Student: A glutamate sits on a strand of this target, an SHSP domain-containing protein from Acidobacteriota, with an arginine just along from it. How does the nanobody meet it?

Target: MAFARWDPIRDLLAIQQRLAQFAPGPTGWVPPVDLHETAEQYILIAEVPGLQRDDLEIRLHDGHLVLSGVRREPPVACEQYHRIERGHGSFSRTFHLPLPVDADRIVADLRDGVLTISCPKSDSVSRRIQVK

Starting nanobody: QVQLVESGGGLVQPGGSLRLSCVDSRSEAEYRVANWYRQAPGKERELVAALFPTPREFYADSVKGRFTISRDNAKNTVYLQMRDLKPEDTAVYYCNLLPEGEEDGEPWGQGTQVTVSS

A model of the two together, with the target as the first chain:
């Protein structure tokens, strides 16, 4: 197999693999997010232009609010690209909520590419027991 | 060190099938988004399939109906079942699980080569 060492496809793949070792992981795009806290709730505001409700997933797991989803590639068949600046792919953002929240009252609203998640705090944490 | 190891690639004829595997050693893999990406020579890496913890499945339009992503949590393994393979599916296939919290993402692994040749 001496002449198989000059397989240009195999050599190209080896170079790509070596370069991939220094590239960041799968970090196409993640939404910009603000997390606010009031006395009564946490409010997460995410910019997710072009995403639909079915592209998003919101979970509460182990005291963390997890926003995940997929930003699809445009369904464009073209002969060549001139400029590609938009990221795509799956994403996940995780936010620690220091105080417990009432999962049954979490509300999410997607409007004009902005996702707003309201997470009311649990009464069991903020309740004071009076000593008589 | 790469914690994800892809395997199962190979040379197949058009219309053939392959099952790719990806073993992850991390203890909470079932709560992460699992992905398969592919990269053909001279092209950008593209998302092929994703599996959300809920579980919901995502597929690129080019593979919908032909590929199936799944996970076996007992084996910490993510699969990509590929059927009705076409020459345009020729690429190096990579798996990954998205990081959580402040975890750093791992570099891409070596991937597994799939070649569909008529």
């Amino acid at each position: 197999m001496a002449f198989a060492r000059w397989d240009p496809i195999r050599d190209l793949l080896a170079i790509q693999q070596r370069l991939a070792q220094f590239a960041p992981g799968p970090t196409g795009w993640v939404p910009p997010v603000d997390l606010h806290e009031t006395a009564e709730q946490y409010i997460l505001i995410a910019e997710v232009p072009g995403l639909q409700r079915d592209d998003l997933e919101i979970r509460l797991h182990d005291g963390h609010l997890v926003l995940s989803g997929v930003r699809r590639e445009p369904p464009v068949a073209c002969e060549q690209y001139h400029r590609i600046e938009r990221g795509h792919g799956s994403f996940s953002r995780t936010f620690h909520l220091p105080l417990p929240v009432d999962a049954d009252r979490i509300v999410a609203d997607l409007r004009d590419g902005v996702l707003t998640i309201s997470c009311p705090k649990s009464d069991s944490v903020s309740r004071r027991i009076q000593v008589k | 060190q790469v914690q994800l190891v892809e395997s199962g690639g190979g040379l197949v004829q058009p219309g053939g099938s392959l099952r790719l595997s990806c073993v992850d050693s991390r203890s909470e893999a079932e709560y992460r988004v699992a992905n398969w990406y592919r990269q053909a020579p001279g092209k950008e890496r593209e998302l092929v399939a994703a599996l959300f913890p809920t579980p919901r499945e995502f597929y690129a339009d080019s593979v919908k109906g032909r590929f199936t992503i799944s996970r076996d949590n007992a084996k910490n393994t993510v699969y990509l079942q590929m059927r009705d393979l076409k020459p345009e599916d020729t690429a190096v296939y990579y798996c990954n699980l998205l990081p959580e919290g402040e975890e750093d993402g791992e570099p891409w692994g070596q991937g597994t080569q799939v070649t569909v040749s008529s």

Tutor: That is target Glu57, which hydrogen-bonds with Thr54 in the binder's CDR2 loop, numbering sequentially along each chain. CDR1, CDR3 and framework residues cover the strand around target Ser90. All structures and outcomes here are computed, with no experimental confirmation.

Student: Is R56Q+L98V+P107Q an upgrade over the start?

Tutor: No, it's a large predicted downgrade, with no reliable pose. In the start, binder Arg56 hydrogen-bonds to the backbone of target Asp54 and Leu56, and binder Leu98 rests on target Ser90, Phe91 and Ser92. Shorter replacements may not reach.

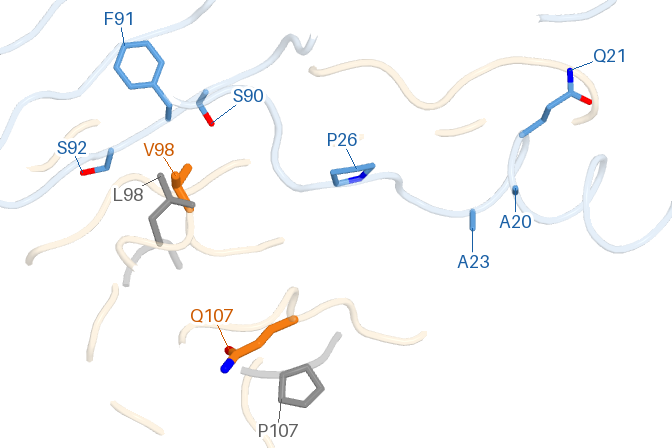
L98V+P107Q near target Pro26 and Ser90 to Ser92, with old side chains gray, new ones orange and target residues blue. Dashes in these pictures mark polar contacts in a single prediction; the text goes by what most predictions agree on, which may be fewer bonds.

Student: Does Y31V+P53E+T54S+E106G enhance binding?

Tutor: No, predicted binding falls sharply, and the placement becomes uncertain. Binder Pro53 and Thr54 originally lie against target Arg59. Serine lacks threonine's methyl group, which may cost packing, but no edit is isolated.

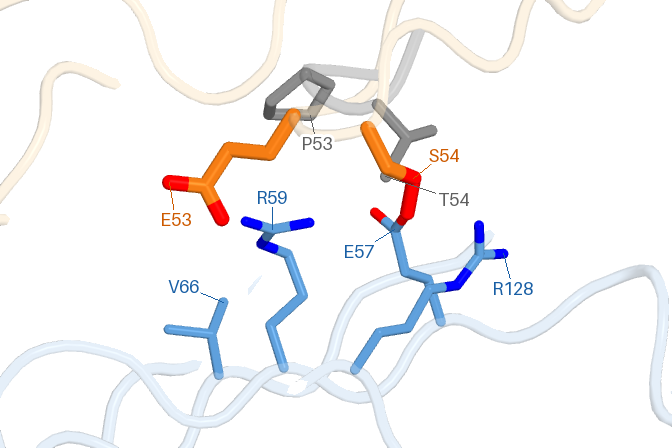
T54S+P53E near target Glu57, Arg59 and Val66.

Student: Tell me what Y31R+N35D+R56Q+N96T does to affinity.

Tutor: It greatly lowers predicted affinity, leaving no trustworthy pose. Binder Arg56 goes again, and binder Asn35, a hydrogen-bond partner of target Ser90, becomes charged. Either could hurt.

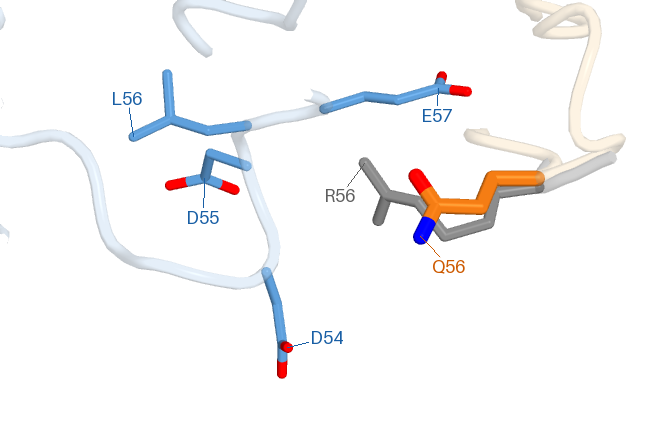
R56Q overlaid on the earlier pose, beside target Asp54 to Glu57.

Student: Is F52H+Y59E+L98T+E100Y an upgrade?

Tutor: No, it's a steep predicted downgrade, without a dependable pose. Binder Phe52 normally covers target Glu57 and Ser68 to Val70. Making both it and binder Leu98 smaller and more polar plausibly weakens the packing.

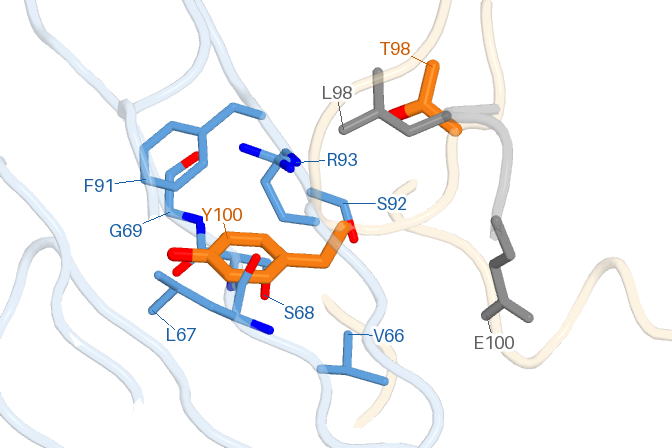
E100Y+L98T overlaid on the earlier pose, near target Val66, Phe91 and Ser92.

Student: Does F52Y+T54S+E100R+P107R enhance binding?

Tutor: No, modelled binding is much reduced and the docking is unresolved. Tyrosine's hydroxyl may crowd the spot binder Phe52 occupies, and target Arg59 may repel the new binder Arg100.

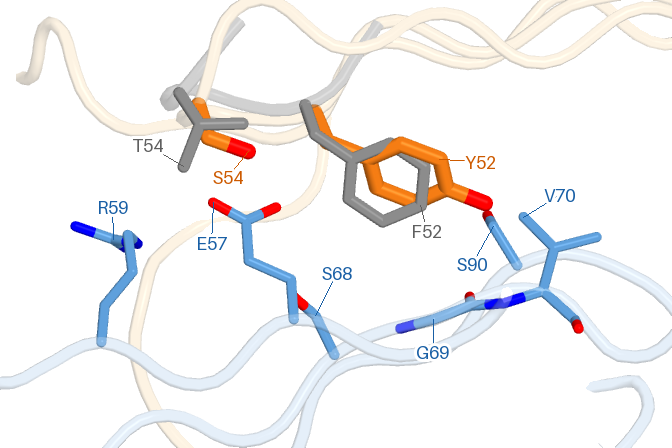
F52Y+T54S overlaid on the earlier pose, near target Glu57, Arg59 and Val70.

Student: What does R32T+V33M+F58H do to affinity?

Tutor: It raises predicted affinity, so this becomes the working design. In CDR1, Arg32 has no steady partner, whereas Thr32 meets target Val66 and hydrogen-bonds to Ser92. The longer binder Met33 settles on target Ser68, and binder His58 keeps phenylalanine's contacts with target Val70 and Arg72. The edits come together and the pose shifts, so credit can't be assigned.

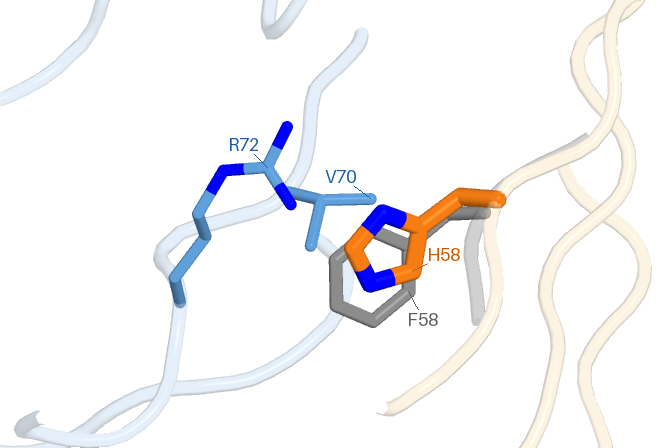
F58H beside target Val70 and Arg72.

Student: Is F52G+P53T+L98Y an upgrade over that working design?

Tutor: No, it's a predicted downgrade. Binder Thr53 gains hydrogen bonds to target Glu57, and binder Tyr98 to the backbone of target Ser90. But glycine gives up the broad contact of the binder's Phe52 ring, which may outweigh those gains.

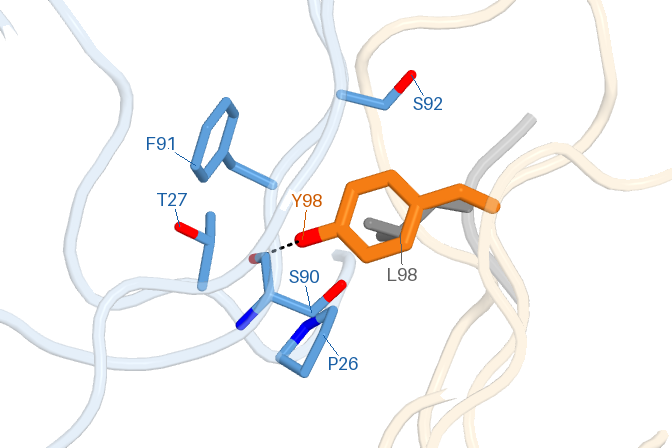
L98Y near target Pro26 and Ser90 to Ser92.

Student: Does F52Y+P53K+R56D+E106T enhance binding?

Tutor: No, predicted binding drops heavily, with no clear pose. In the working design, binder Arg56 forms a salt bridge with target Glu57. Aspartate reverses that charge, while binder Lys53 would face target Arg59, so repulsion is plausible at both.

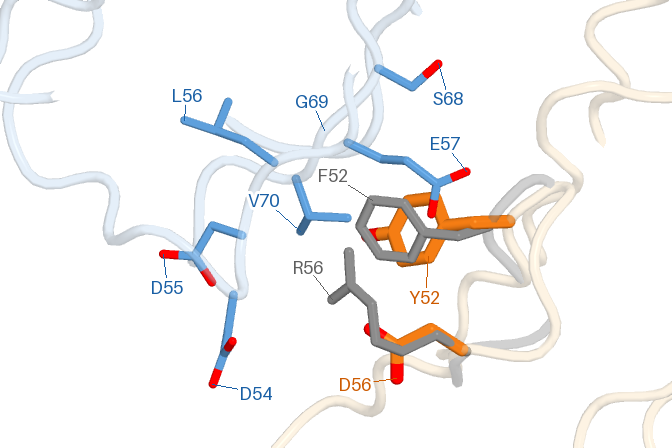
F52Y+R56D overlaid on the earlier pose, near target Asp54, Glu57 and Val70.

Student: Tell me what P53N+R56H+L98E does to affinity.

Tutor: It lowers predicted affinity. Binder His56 still bonds to the backbone of target Asp54, but loses arginine's links to Leu56 and Glu57. Binder Glu98 touches only target Ser92, where leucine also covers Ser90 and Phe91. A new backbone hydrogen bond from binder Asn53 to target Glu57 apparently can't compensate.

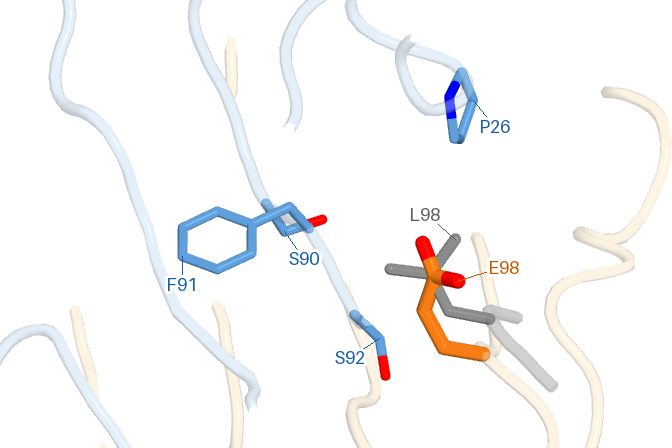
L98E near target Pro26 and Ser90 to Ser92.

Student: Is F52V+R56Y+E100L an upgrade?

Tutor: No, it's a large expected downgrade, and no convincing complex forms. The variant removes the binder's Phe52 ring, Arg56 charge and Glu100 hydrogen bond to target His61. Their separate costs are unknown.

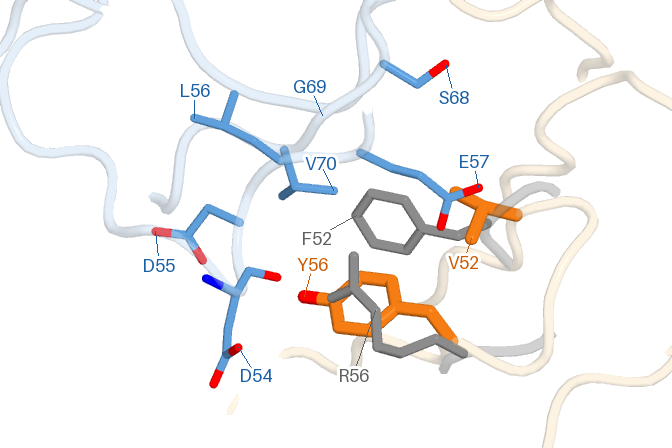
R56Y+F52V overlaid on the earlier pose, near target Asp54 to Glu57 and Val70.

Student: Does F52T+N96D+E100D enhance binding?

Tutor: No, computed binding is far weaker, and the nanobody's position is in doubt. A small polar threonine probably can't replace binder Phe52 across target Leu56, Gly69 and Val70. The shorter binder Asp100 might also fall short of target His61.

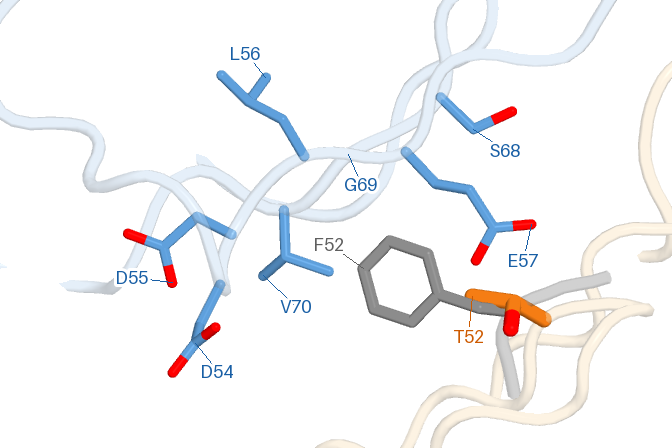
F52T overlaid on the earlier pose, near target Leu56, Glu57, Gly69 and Val70.

Student: What does P53E+E100L+E102D+E103D do to affinity?

Tutor: It raises modelled affinity, and all these edits join the working design. Where proline merely leans on target Arg59, binder Glu53 forms a salt bridge with it and a hydrogen bond to target His61, despite the like charge of nearby Glu57. In CDR3, Asp103 pairs with target Arg93 and bonds to the Thr94 backbone, whereas Glu103 has no lasting contact. Binder Leu100 stays against target His61, and binder Asp102 finds no steady partner. The new charge pairs are a likely explanation. P53E and E100L each appear in much weaker earlier variants too, so a group's result doesn't settle the worth of each edit.

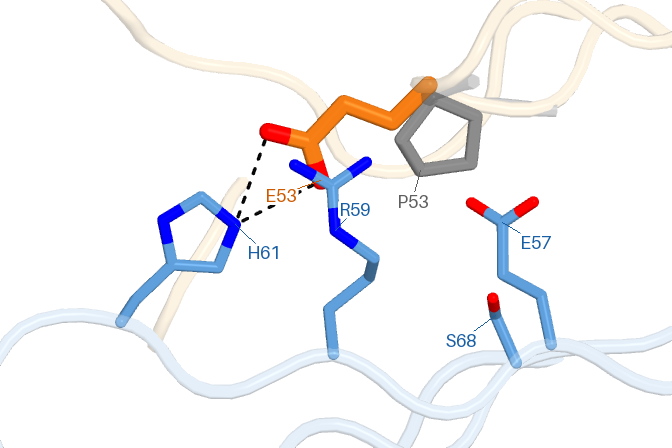
P53E beside target Glu57, Arg59 and His61.

Student: Is M33L+T54S+R56K an upgrade over the working design?

Tutor: No, it's a predicted downgrade, although each swap is conservative. Binder Lys56 keeps the bonds to the target backbone but loses the salt bridge with Glu57. Binder Ser54 still hydrogen-bonds to target Glu57 but lacks threonine's packing, and binder Leu33 reaches target Ser68 without Gly69 or Ser90. These losses may add up.

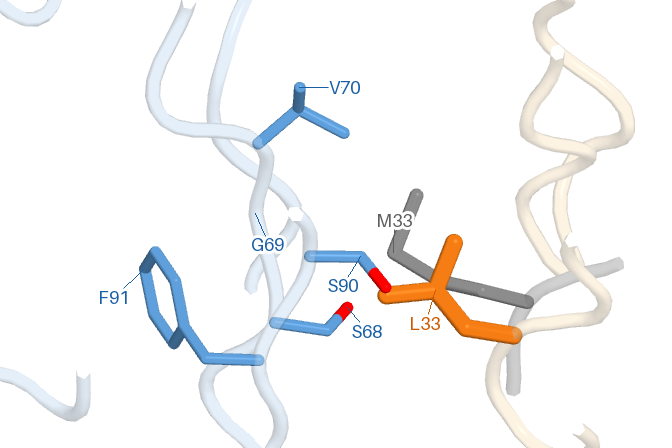
M33L near target Ser68, Gly69 and Ser90.

Student: Does E53Y+T54H+R56I enhance binding?

Tutor: No, it greatly reduces predicted binding, and no pose can be trusted. The edits remove CDR2's salt bridges to target Arg59 and Glu57. Isoleucine's side chain also can't donate the hydrogen bonds that binder Arg56 gives the target backbone, so the loop plausibly loses its anchoring.

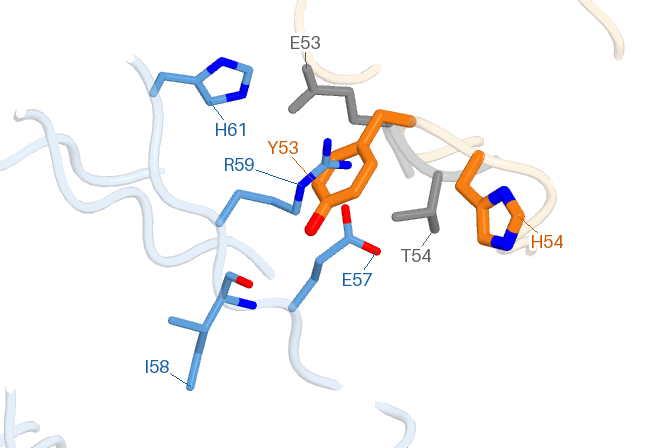
E53Y+T54H overlaid on the earlier pose, near target Glu57, Arg59 and His61.

Student: Tell me what T32H+A50L+Y59R+L98I does to affinity.

Tutor: It lowers expected affinity a great deal. Binder His32 keeps the hydrogen bond to target Ser92 but leaves Val66. Binder Ile98 retains only target Ser92, giving up Thr27, Ser90 and Phe91. Binder Leu50 gains contact with target Ser90, yet binder Leu47 and Phe52 both come off target Val70, perhaps because the added bulk wedges the surfaces apart.

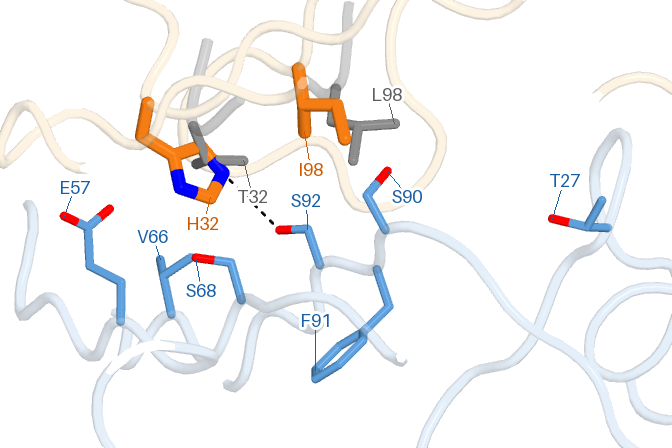
T32H+L98I near target Thr27, Val66 and Ser90 to Ser92.

Student: Is E30I+Y31I+P99A an upgrade?

Tutor: Yes, it's a predicted upgrade, and it becomes the working design. In CDR1, Glu30 has no stable contact, while Ile30 lies against target His61, whose ring may suit a nonpolar neighbour. Binder Ile31 remains uninvolved, and binder Ala99 only grazes target Thr94. Other packing is both gained and lost, so the contacts explain this only partly.

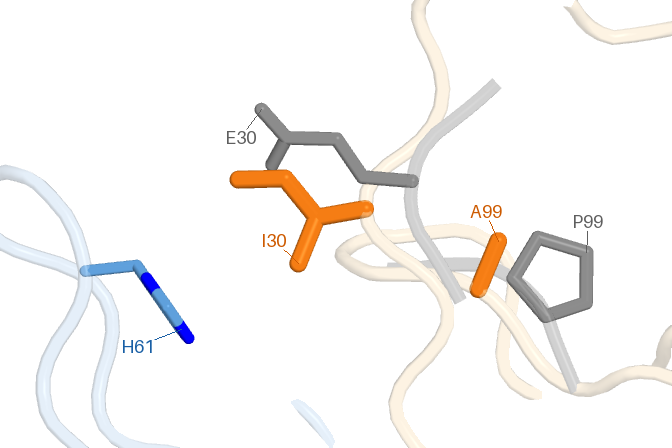
E30I+P99A with target His61.

Student: Does I30L+E53D+D104N enhance binding?

Tutor: No, it reduces predicted binding. Binder Leu30 still meets target His61. Binder Asp53 keeps the salt bridge to target Arg59 and the bond to His61, but loses glutamate's packing on both and the backbone hydrogen bond to Glu57. Binder Asp104 touches target Pro24 and bonds backbone to backbone with Gly25, whereas asparagine only brushes Pro26. Either loss could matter.

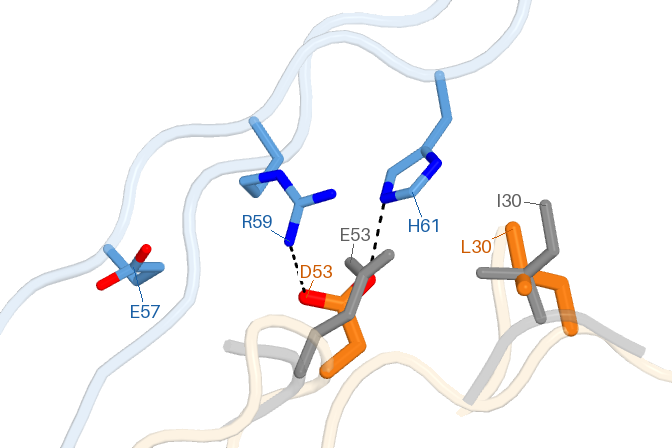
E53D+I30L near target Glu57, Arg59 and His61.

Student: Which design comes out best overall?

Tutor: The one carrying R32T+V33M+F58H, P53E+E100L+E102D+E103D and E30I+Y31I+P99A. It is predicted to bind far better than the start, with a confidently modelled interface.

Final nanobody: QVQLVESGGGLVQPGGSLRLSCVDSRSEAIITMANWYRQAPGKERELVAALFETPREHYADSVKGRFTISRDNAKNTVYLQMRDLKPEDTAVYYCNLLALGDDDGEPWGQGTQVTVSS

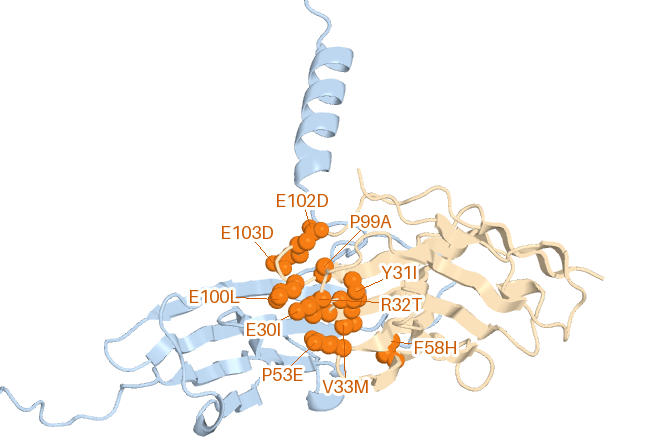
The final complex, with the target pale blue, the binder pale orange and side chains that differ from the start as orange spheres.

Student: So what does this target want from a binder?

Tutor: The predictions favor a CDR2 that complements the strand bearing target Glu57 and Arg59. That means the binder's Phe52 ring for packing, Glu53 reaching target Arg59 and His61, Thr54 against target Glu57, and Arg56 pairing with that glutamate while bonding to the nearby backbone. Along target Ser90 to Thr94, they favor the binder's small polar Thr32, nonpolar Leu98 and acidic Asp103. Nonpolar binder Ile30 and Leu100 meet target His61, binder Met33 covers target Ser68, and binder His58 lies on target Val70 and Arg72.

They disfavor replacing binder Phe52, Thr54, Arg56 or Leu98, even with close relatives, since every variant that does so fares worse. Positive charge facing target Arg59 and extra bulk at binder position 50 also look risky. Because the edits always come in groups, each of these preferences is an inference.